The starting design is an 84-residue minibinder that lays its third and fourth helices against an Hpt domain-containing protein from Pseudomonas. Every structure and binding effect described here is computed, and none has been measured.

Target sequence: MKAPWVSGLERSAPDRPDAPGSFQLSAEDKRVLTHMFLETSHEDLQLLECALLGAQPGEVLHRVHRLHGAALTAGATPMLAELESFERVLREAAHIPTDSQERLIRLRQQLAQYQQR

Starting design: MAEVARRGIEALERGDLEEARRALGQMNHPSSEPAKHLRRIFRIVVEQRPSASDPGSLESWEPMAEYLTSIARRQLRVVEAREA

On helix 3, the binder's Arg40 and Arg43 form salt bridges with the target's Asp29, while its His37, Ile41, Ile44 and Gln48 cover a nonpolar strip made of target Leu25, Val32, Leu33 and Met36. On helix 4, the binder's Pro63, Met64 and Leu68 gather around target Leu72 and Thr73. Its Tyr67 reaches between two helical segments of the target, and its Ile71 rests on target Met36. Along the polar side, binder Glu66, Ser70 and Arg74 pair with target His65, Arg66 and Glu43, respectively. Each round changes the baseline, meaning the best design so far, and is ranked against it.

Round 1 tries Ile44→Lys on helix 3, where the isoleucine lies against the target's Leu25, Asp29 and Leu33. The variant ranks far lower. Lysine keeps target Leu25 and forms a salt bridge with Asp29, but it loses Leu33, and in the shifted pose the binder's Arg43 gives up its own bridge. The new charge probably just competes for an acid that already has a partner, at the cost of nonpolar contact.

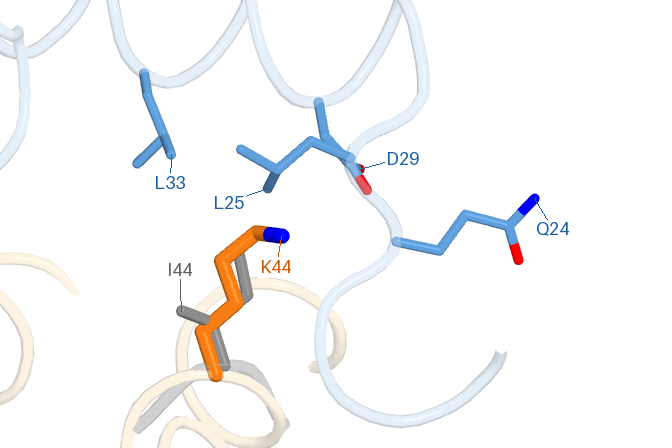
Ile44→Lys near target Leu25, Asp29 and Leu33, with the old side chain in gray, the new one in orange and target residues in blue. Here and below, any dashes link polar atoms that lie close in one sampled model; the text follows the consensus of the predictions, so the two can differ.

Round 2 combines Arg43→Asp + Glu66→Asn. The arginine pairs with target Asp29, and the glutamate hydrogen-bonds to target His65. This design ranks lower. The aspartate finds no lasting partner, the asparagine only grazes target His65 and Arg66, and the binder's Ile44 slips off target Asp29 and Leu33. Either lost polar link could be responsible.

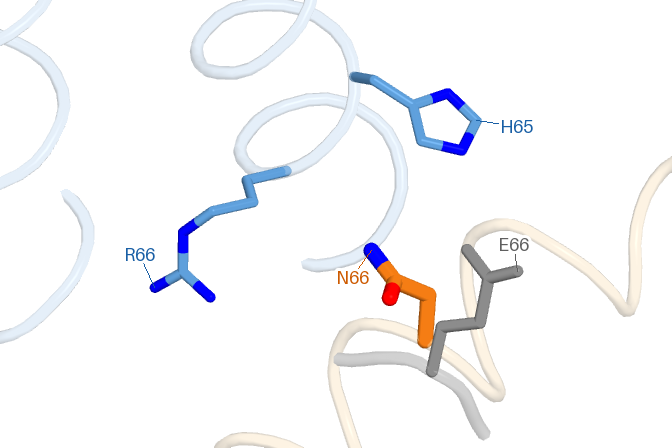
Glu66→Asn beside the target's His65 and Arg66.

Round 3 makes Ser60→Thr + Met64→Gln on helix 4. The serine has no stable contact with the target, while the methionine leans on target Leu72 and Thr73. The ranking is essentially unchanged, and the starting design remains the baseline. Threonine brushes target Pro4 and Leu72, and glutamine keeps Leu72 but not Thr73. A polar side chain of about methionine's length seems tolerable at position 64, at least in this pairing.

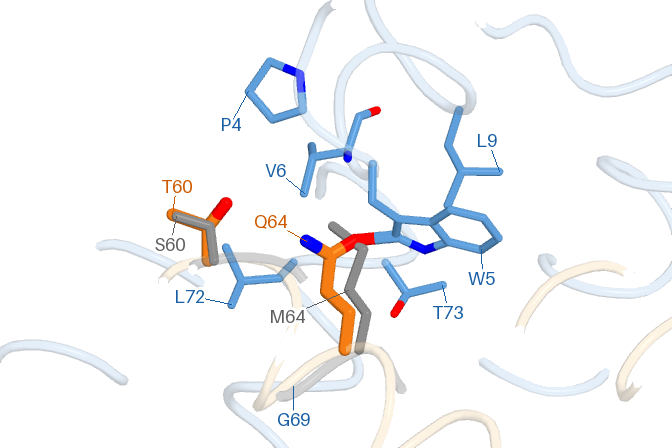
Ser60→Thr + Met64→Gln with target Pro4, Trp5, Leu72 and Thr73.

In round 4, Leu68→Phe enlarges a side chain that touches target Thr73. It ranks far lower. The ring keeps that contact and reaches target Phe23, but the binder moves, drawing its Arg40 away from target Val32 and its Ile44 from target Asp29. The ring may be too bulky to let both helices sit as before.

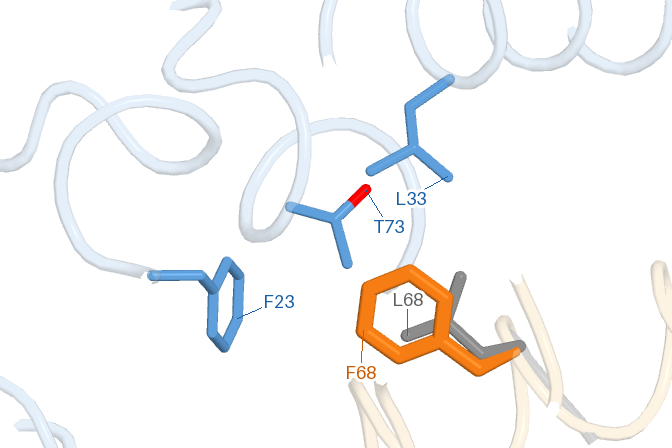
Leu68→Phe among target Phe23, Leu33 and Thr73.

Round 5 tests Ile44→Val, trimming a carbon from the residue that meets target Leu25, Asp29 and Leu33. The result ranks lower. Of those partners, valine reaches only Leu25. Since lysine also loses target Leu33, the position appears to need both nonpolar character and enough length to span the patch.

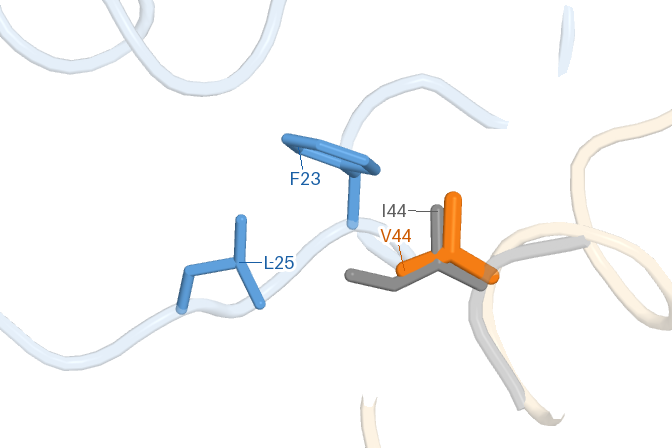
Ile44→Val next to target Phe23 and Leu25.

Round 6 brings Arg40→Tyr + Arg74→Met. The first arginine bridges to target Asp29 and lies along Glu28 and Val32, and the second bridges to target Glu43. Together the changes rank far lower. Tyrosine touches only target Val32 and methionine only target Thr40, while the binder's Leu68 leaves target Thr73. Removing charge pairs from both helices at once may be the cause, though the share of each change is unknown.

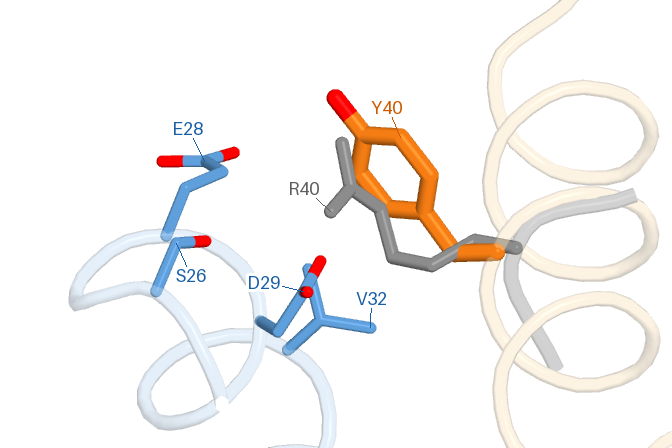
Arg40→Tyr with the target's Glu28, Asp29 and Val32.

The change in round 7 is Ile71→Pro, at a helix 4 residue that rests on target Met36. This ranks far lower, and the prediction cannot place the binder reliably. Proline lacks the backbone amide hydrogen that a helix uses for bonding, so it probably distorts helix 4 as well as removing a good nonpolar partner for the methionine.

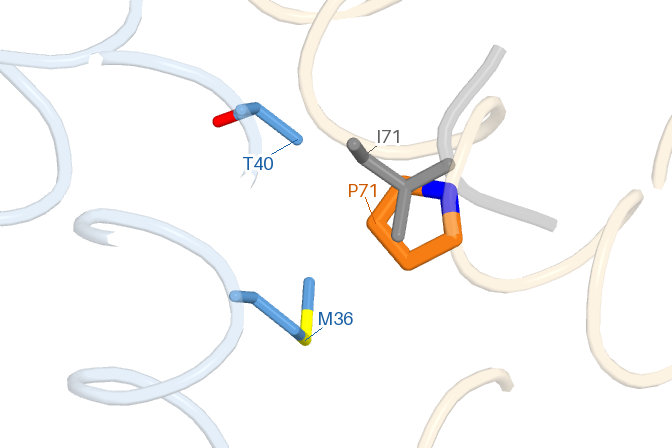
Ile71→Pro near target Met36 and Thr40.

Round 8 pairs Met64→Phe + Leu68→Phe. Both original residues touch target Thr73, and the methionine also meets Leu72. The pair ranks far lower. No trustworthy arrangement of the complex emerges, so new contacts cannot be described. Crowding is plausible, but Leu68→Phe is already damaging alone, which leaves the effect of a ring at position 64 uncertain.

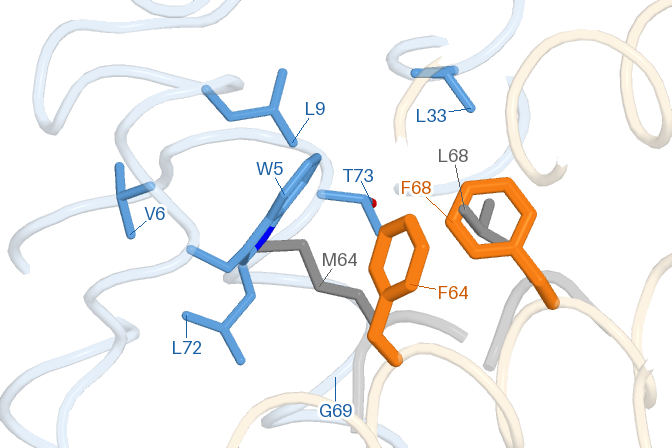
Met64→Phe + Leu68→Phe laid onto the baseline's pose, near target Leu33, Leu72 and Thr73.

Round 9 applies Arg40→Glu + Pro63→Lys, replacing a salt-bridge partner of target Asp29 and a proline that sits on target Leu72. The design ranks lower. Lysine keeps Leu72 and adds contact with target His65, a hydrogen bond to His68 and a salt bridge to Glu87. The new glutamate, however, sits close to target Asp29, the binder's Glu33 approaches target Glu28, and the binder's Arg43 loses its bridge. Repulsion at this acidic patch likely outweighs whatever the lysine offers.

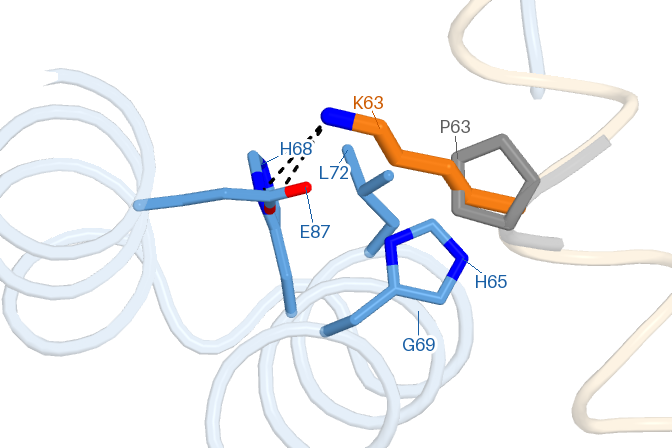
Pro63→Lys with target His65, His68, Leu72 and Glu87.

Round 10 makes Arg43→Lys at the other residue that pairs with target Asp29. The rank is lower. Although the charge is preserved, lysine holds no steady contact, and the binder's Arg40 and Ile44 lose some packing. Arginine's longer reach and broad guanidinium group may be what lets it engage the aspartate from here.

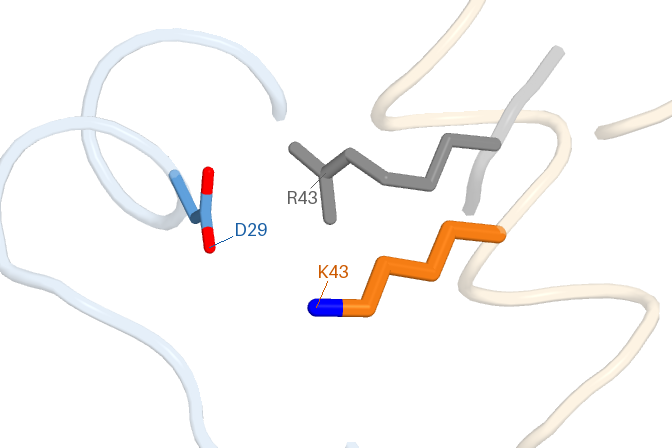
Arg43→Lys and the target's Asp29.

Round 11 tries Gln48→Val + Met64→Asn, where the glutamine touches target Leu25 and the methionine covers target Leu72 and Thr73. This combination ranks lower. Valine retains Leu25, whereas asparagine trades Thr73 for target Gly69, and the binder's Pro63 comes off target Leu72. A short polar residue may cover this surface poorly, but the valine could also contribute.

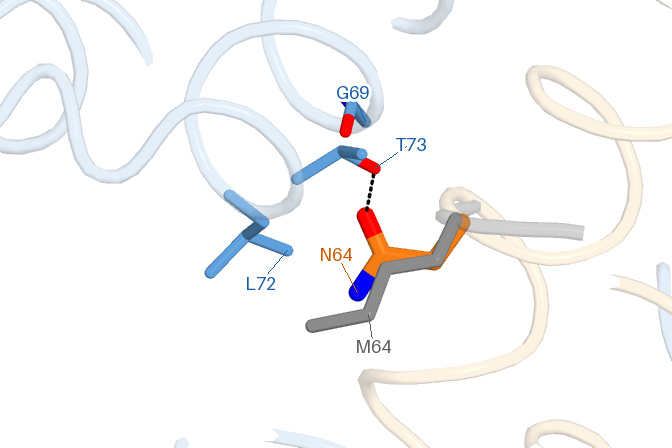
Met64→Asn beside target Gly69, Leu72 and Thr73.

In round 12, Ser57→Asn alters a helix 4 residue with no persistent target contact. It ranks about level with the baseline and is not kept. Asparagine finds no partner either, and the binder's His37 parts from target Val32 at no evident cost.

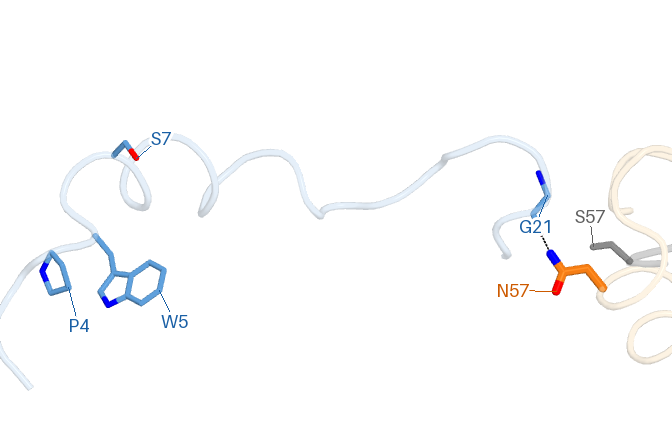
Ser57→Asn with target Pro4, Trp5, Ser7 and Gly21.

Round 13 joins His37→Met + Tyr67→Phe. The histidine lies on target Val32 and Met36. The tyrosine sits against target Gly69, Ala70 and Thr73 and hydrogen-bonds to Thr40 and the backbone of Met36. The variant ranks lower. Methionine preserves the histidine's contacts, while phenylalanine stays in the same site without the hydrogen bonds, and both it and the binder's Leu68 lose target Thr73. The missing hydroxyl is the likelier cause, although it is not tested alone.

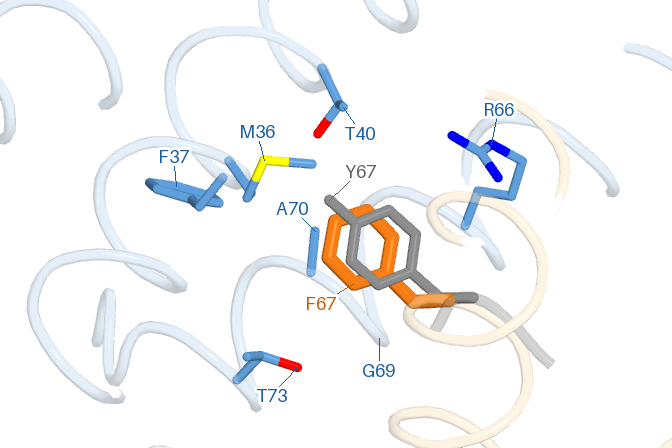
Tyr67→Phe among target Met36, Thr40, Gly69, Ala70 and Thr73.

Round 14 tests Ser70→Tyr, where the serine hydrogen-bonds to target Arg66. The design ranks higher and becomes the baseline. Tyrosine still bonds to that arginine, and now also lays its ring against it and target Thr40. As the pose adjusts, the binder's Ile41 meets target Val32 and its Arg74 meets Thr40. The gain plausibly comes from covering more surface while keeping the polar link.

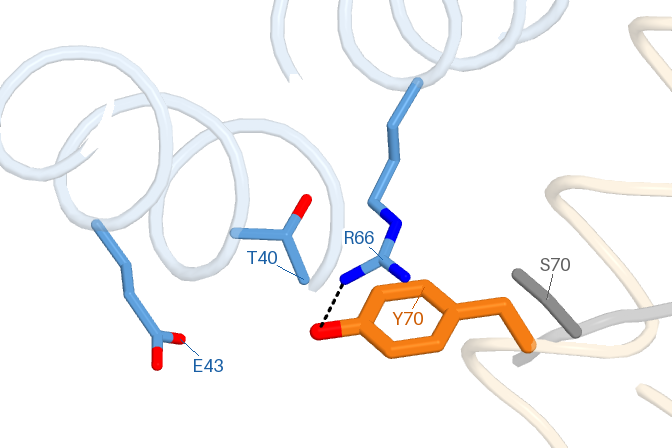
Ser70→Tyr with target Thr40, Glu43 and Arg66.

Round 15 adds Gln48→Val + Met64→Ser to the Tyr70 baseline. In this pose the glutamine touches target Phe23 and hydrogen-bonds to the backbone of Gln24, and the methionine contacts target Phe23, Leu72 and Thr73. The outcome is a lower rank. Valine lies against target Phe23 and Leu25 but cannot make the backbone bond. Serine keeps Leu72 and hydrogen-bonds to Thr73, yet falls short of Phe23. Either loss could matter.

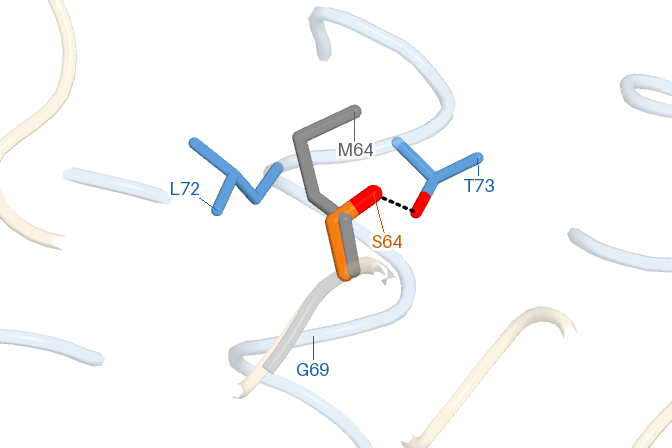
Met64→Ser near target Gly69, Leu72 and Thr73.

Round 16 makes Arg40→Leu, removing a side chain that runs along target Glu28, Asp29 and Val32 and bridges to Asp29. The rank barely moves, and the baseline keeps its arginine. Leucine touches only Asp29, and the binder's Arg43 loses its bridge too. Meanwhile the binder's Ile41 moves from target Val32 to Met36, and its Ile44 reaches target Trp5. This repacking may compensate, which suggests that the Asp29 bridges are not indispensable in this background.

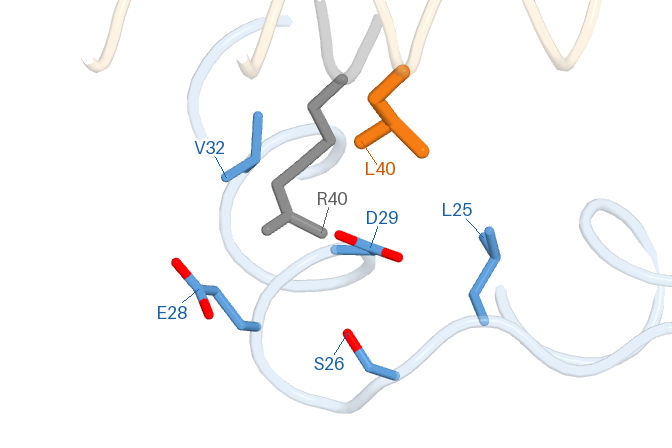
Arg40→Leu with target Leu25, Glu28, Asp29 and Val32.

In round 17, Tyr70→Arg replaces the ring that contacts target Thr40 and hydrogen-bonds to Arg66. It ranks far lower. The new arginine bonds to the backbone of target Arg66 but brings the positive charges close together, and the binder's Tyr67 loses its bond to the backbone of target Met36. Repulsion, which neither serine nor tyrosine incurs, is the probable reason.

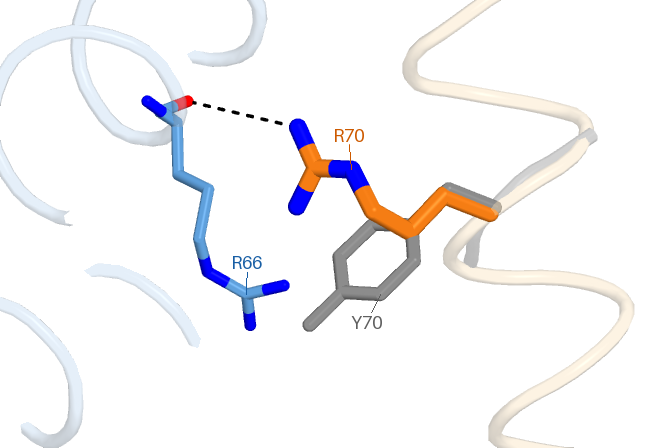
Tyr70→Arg beside the target's Arg66.

Round 18 combines Glu33→Arg + Val45→Leu at helix 3 positions that make no regular contact with the target. The pair ranks higher, and both changes enter the baseline. Neither new residue engages the target, and the binder's Ile41 merely loses target Val32, so the contacts do not explain the gain. A more favorable charge near target Glu28 and Asp29, or better packing within the binder, is possible.

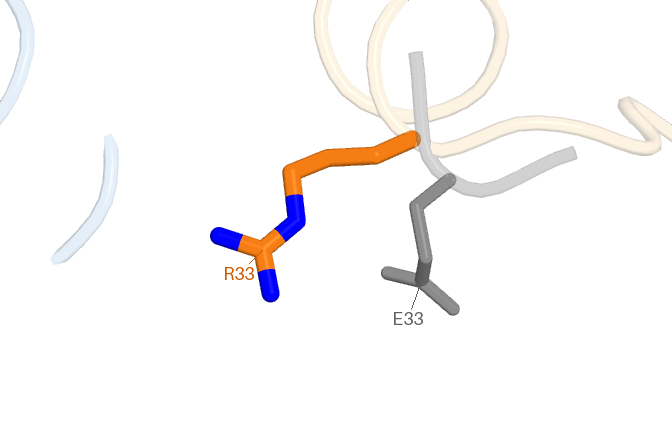
Glu33→Arg, with no target residue close enough to be drawn.

Round 19 tries Thr69→Ser at a helix 4 position without a steady target partner. The two designs rank about the same, so threonine stays. Serine is likewise unengaged, suggesting that the lost methyl group matters little to the interface.

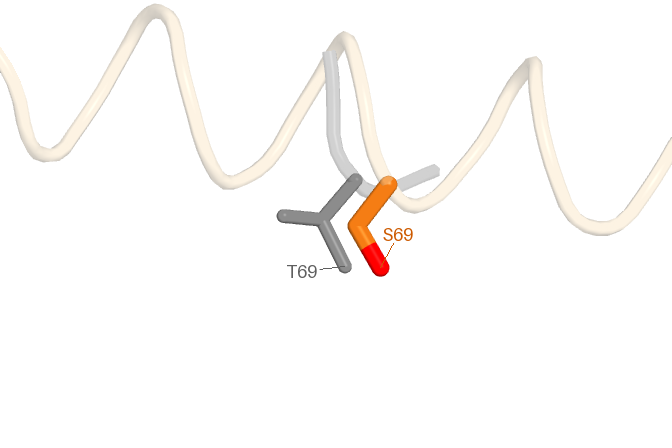
Thr69→Ser, with no target residue near enough to show.

The best design overall is the one from round 18, which carries Glu33→Arg + Val45→Leu + Ser70→Tyr. It ranks higher than the starting design, and its interface is predicted with confidence.

Final design: MAEVARRGIEALERGDLEEARRALGQMNHPSSRPAKHLRRIFRILVEQRPSASDPGSLESWEPMAEYLTYIARRQLRVVEAREA

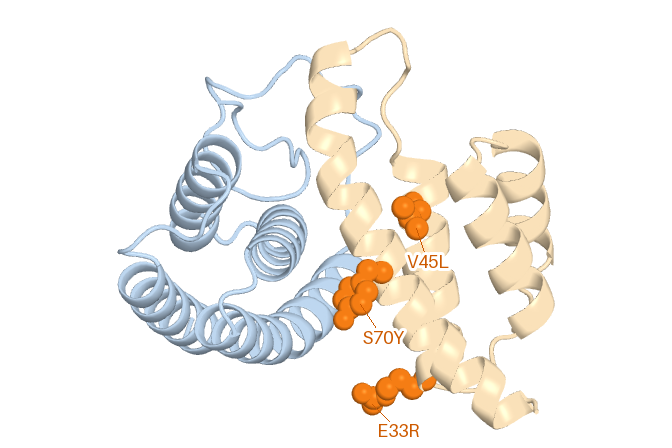
The whole final complex, with the target in pale blue, the binder in pale orange and the side chains from Glu33→Arg + Val45→Leu + Ser70→Tyr as orange spheres.

Against this target, the predictions favor a binder with tyrosines at positions 67 and 70 of helix 4. The first hydrogen-bonds to target Thr40 and the Met36 backbone, and the second offers target Arg66 an uncharged ring and a hydroxyl. Around them, the preferred nonpolar residues are of moderate size: isoleucine at 44 to span target Leu25 and Leu33, leucine at 68 against target Thr73, and isoleucine at 71 on target Met36. A long, flexible side chain at 64 with glutamine at 48 also fares better than shortening both.

At the edges, the predictions favor arginine at 43 facing target Asp29, while position 40 accepts leucine as well as arginine. The binder's Glu66 and Arg74 look worth keeping, as do its Arg33 and Leu45 outside the interface, though all of that evidence comes from paired changes. The things to avoid are like charges beside target Arg66 or, less certainly, Asp29, a shorter or charged residue at 44, an aromatic ring at 68, and proline at 71. New contacts are no guarantee of better predicted binding when they come at the expense of those already in place.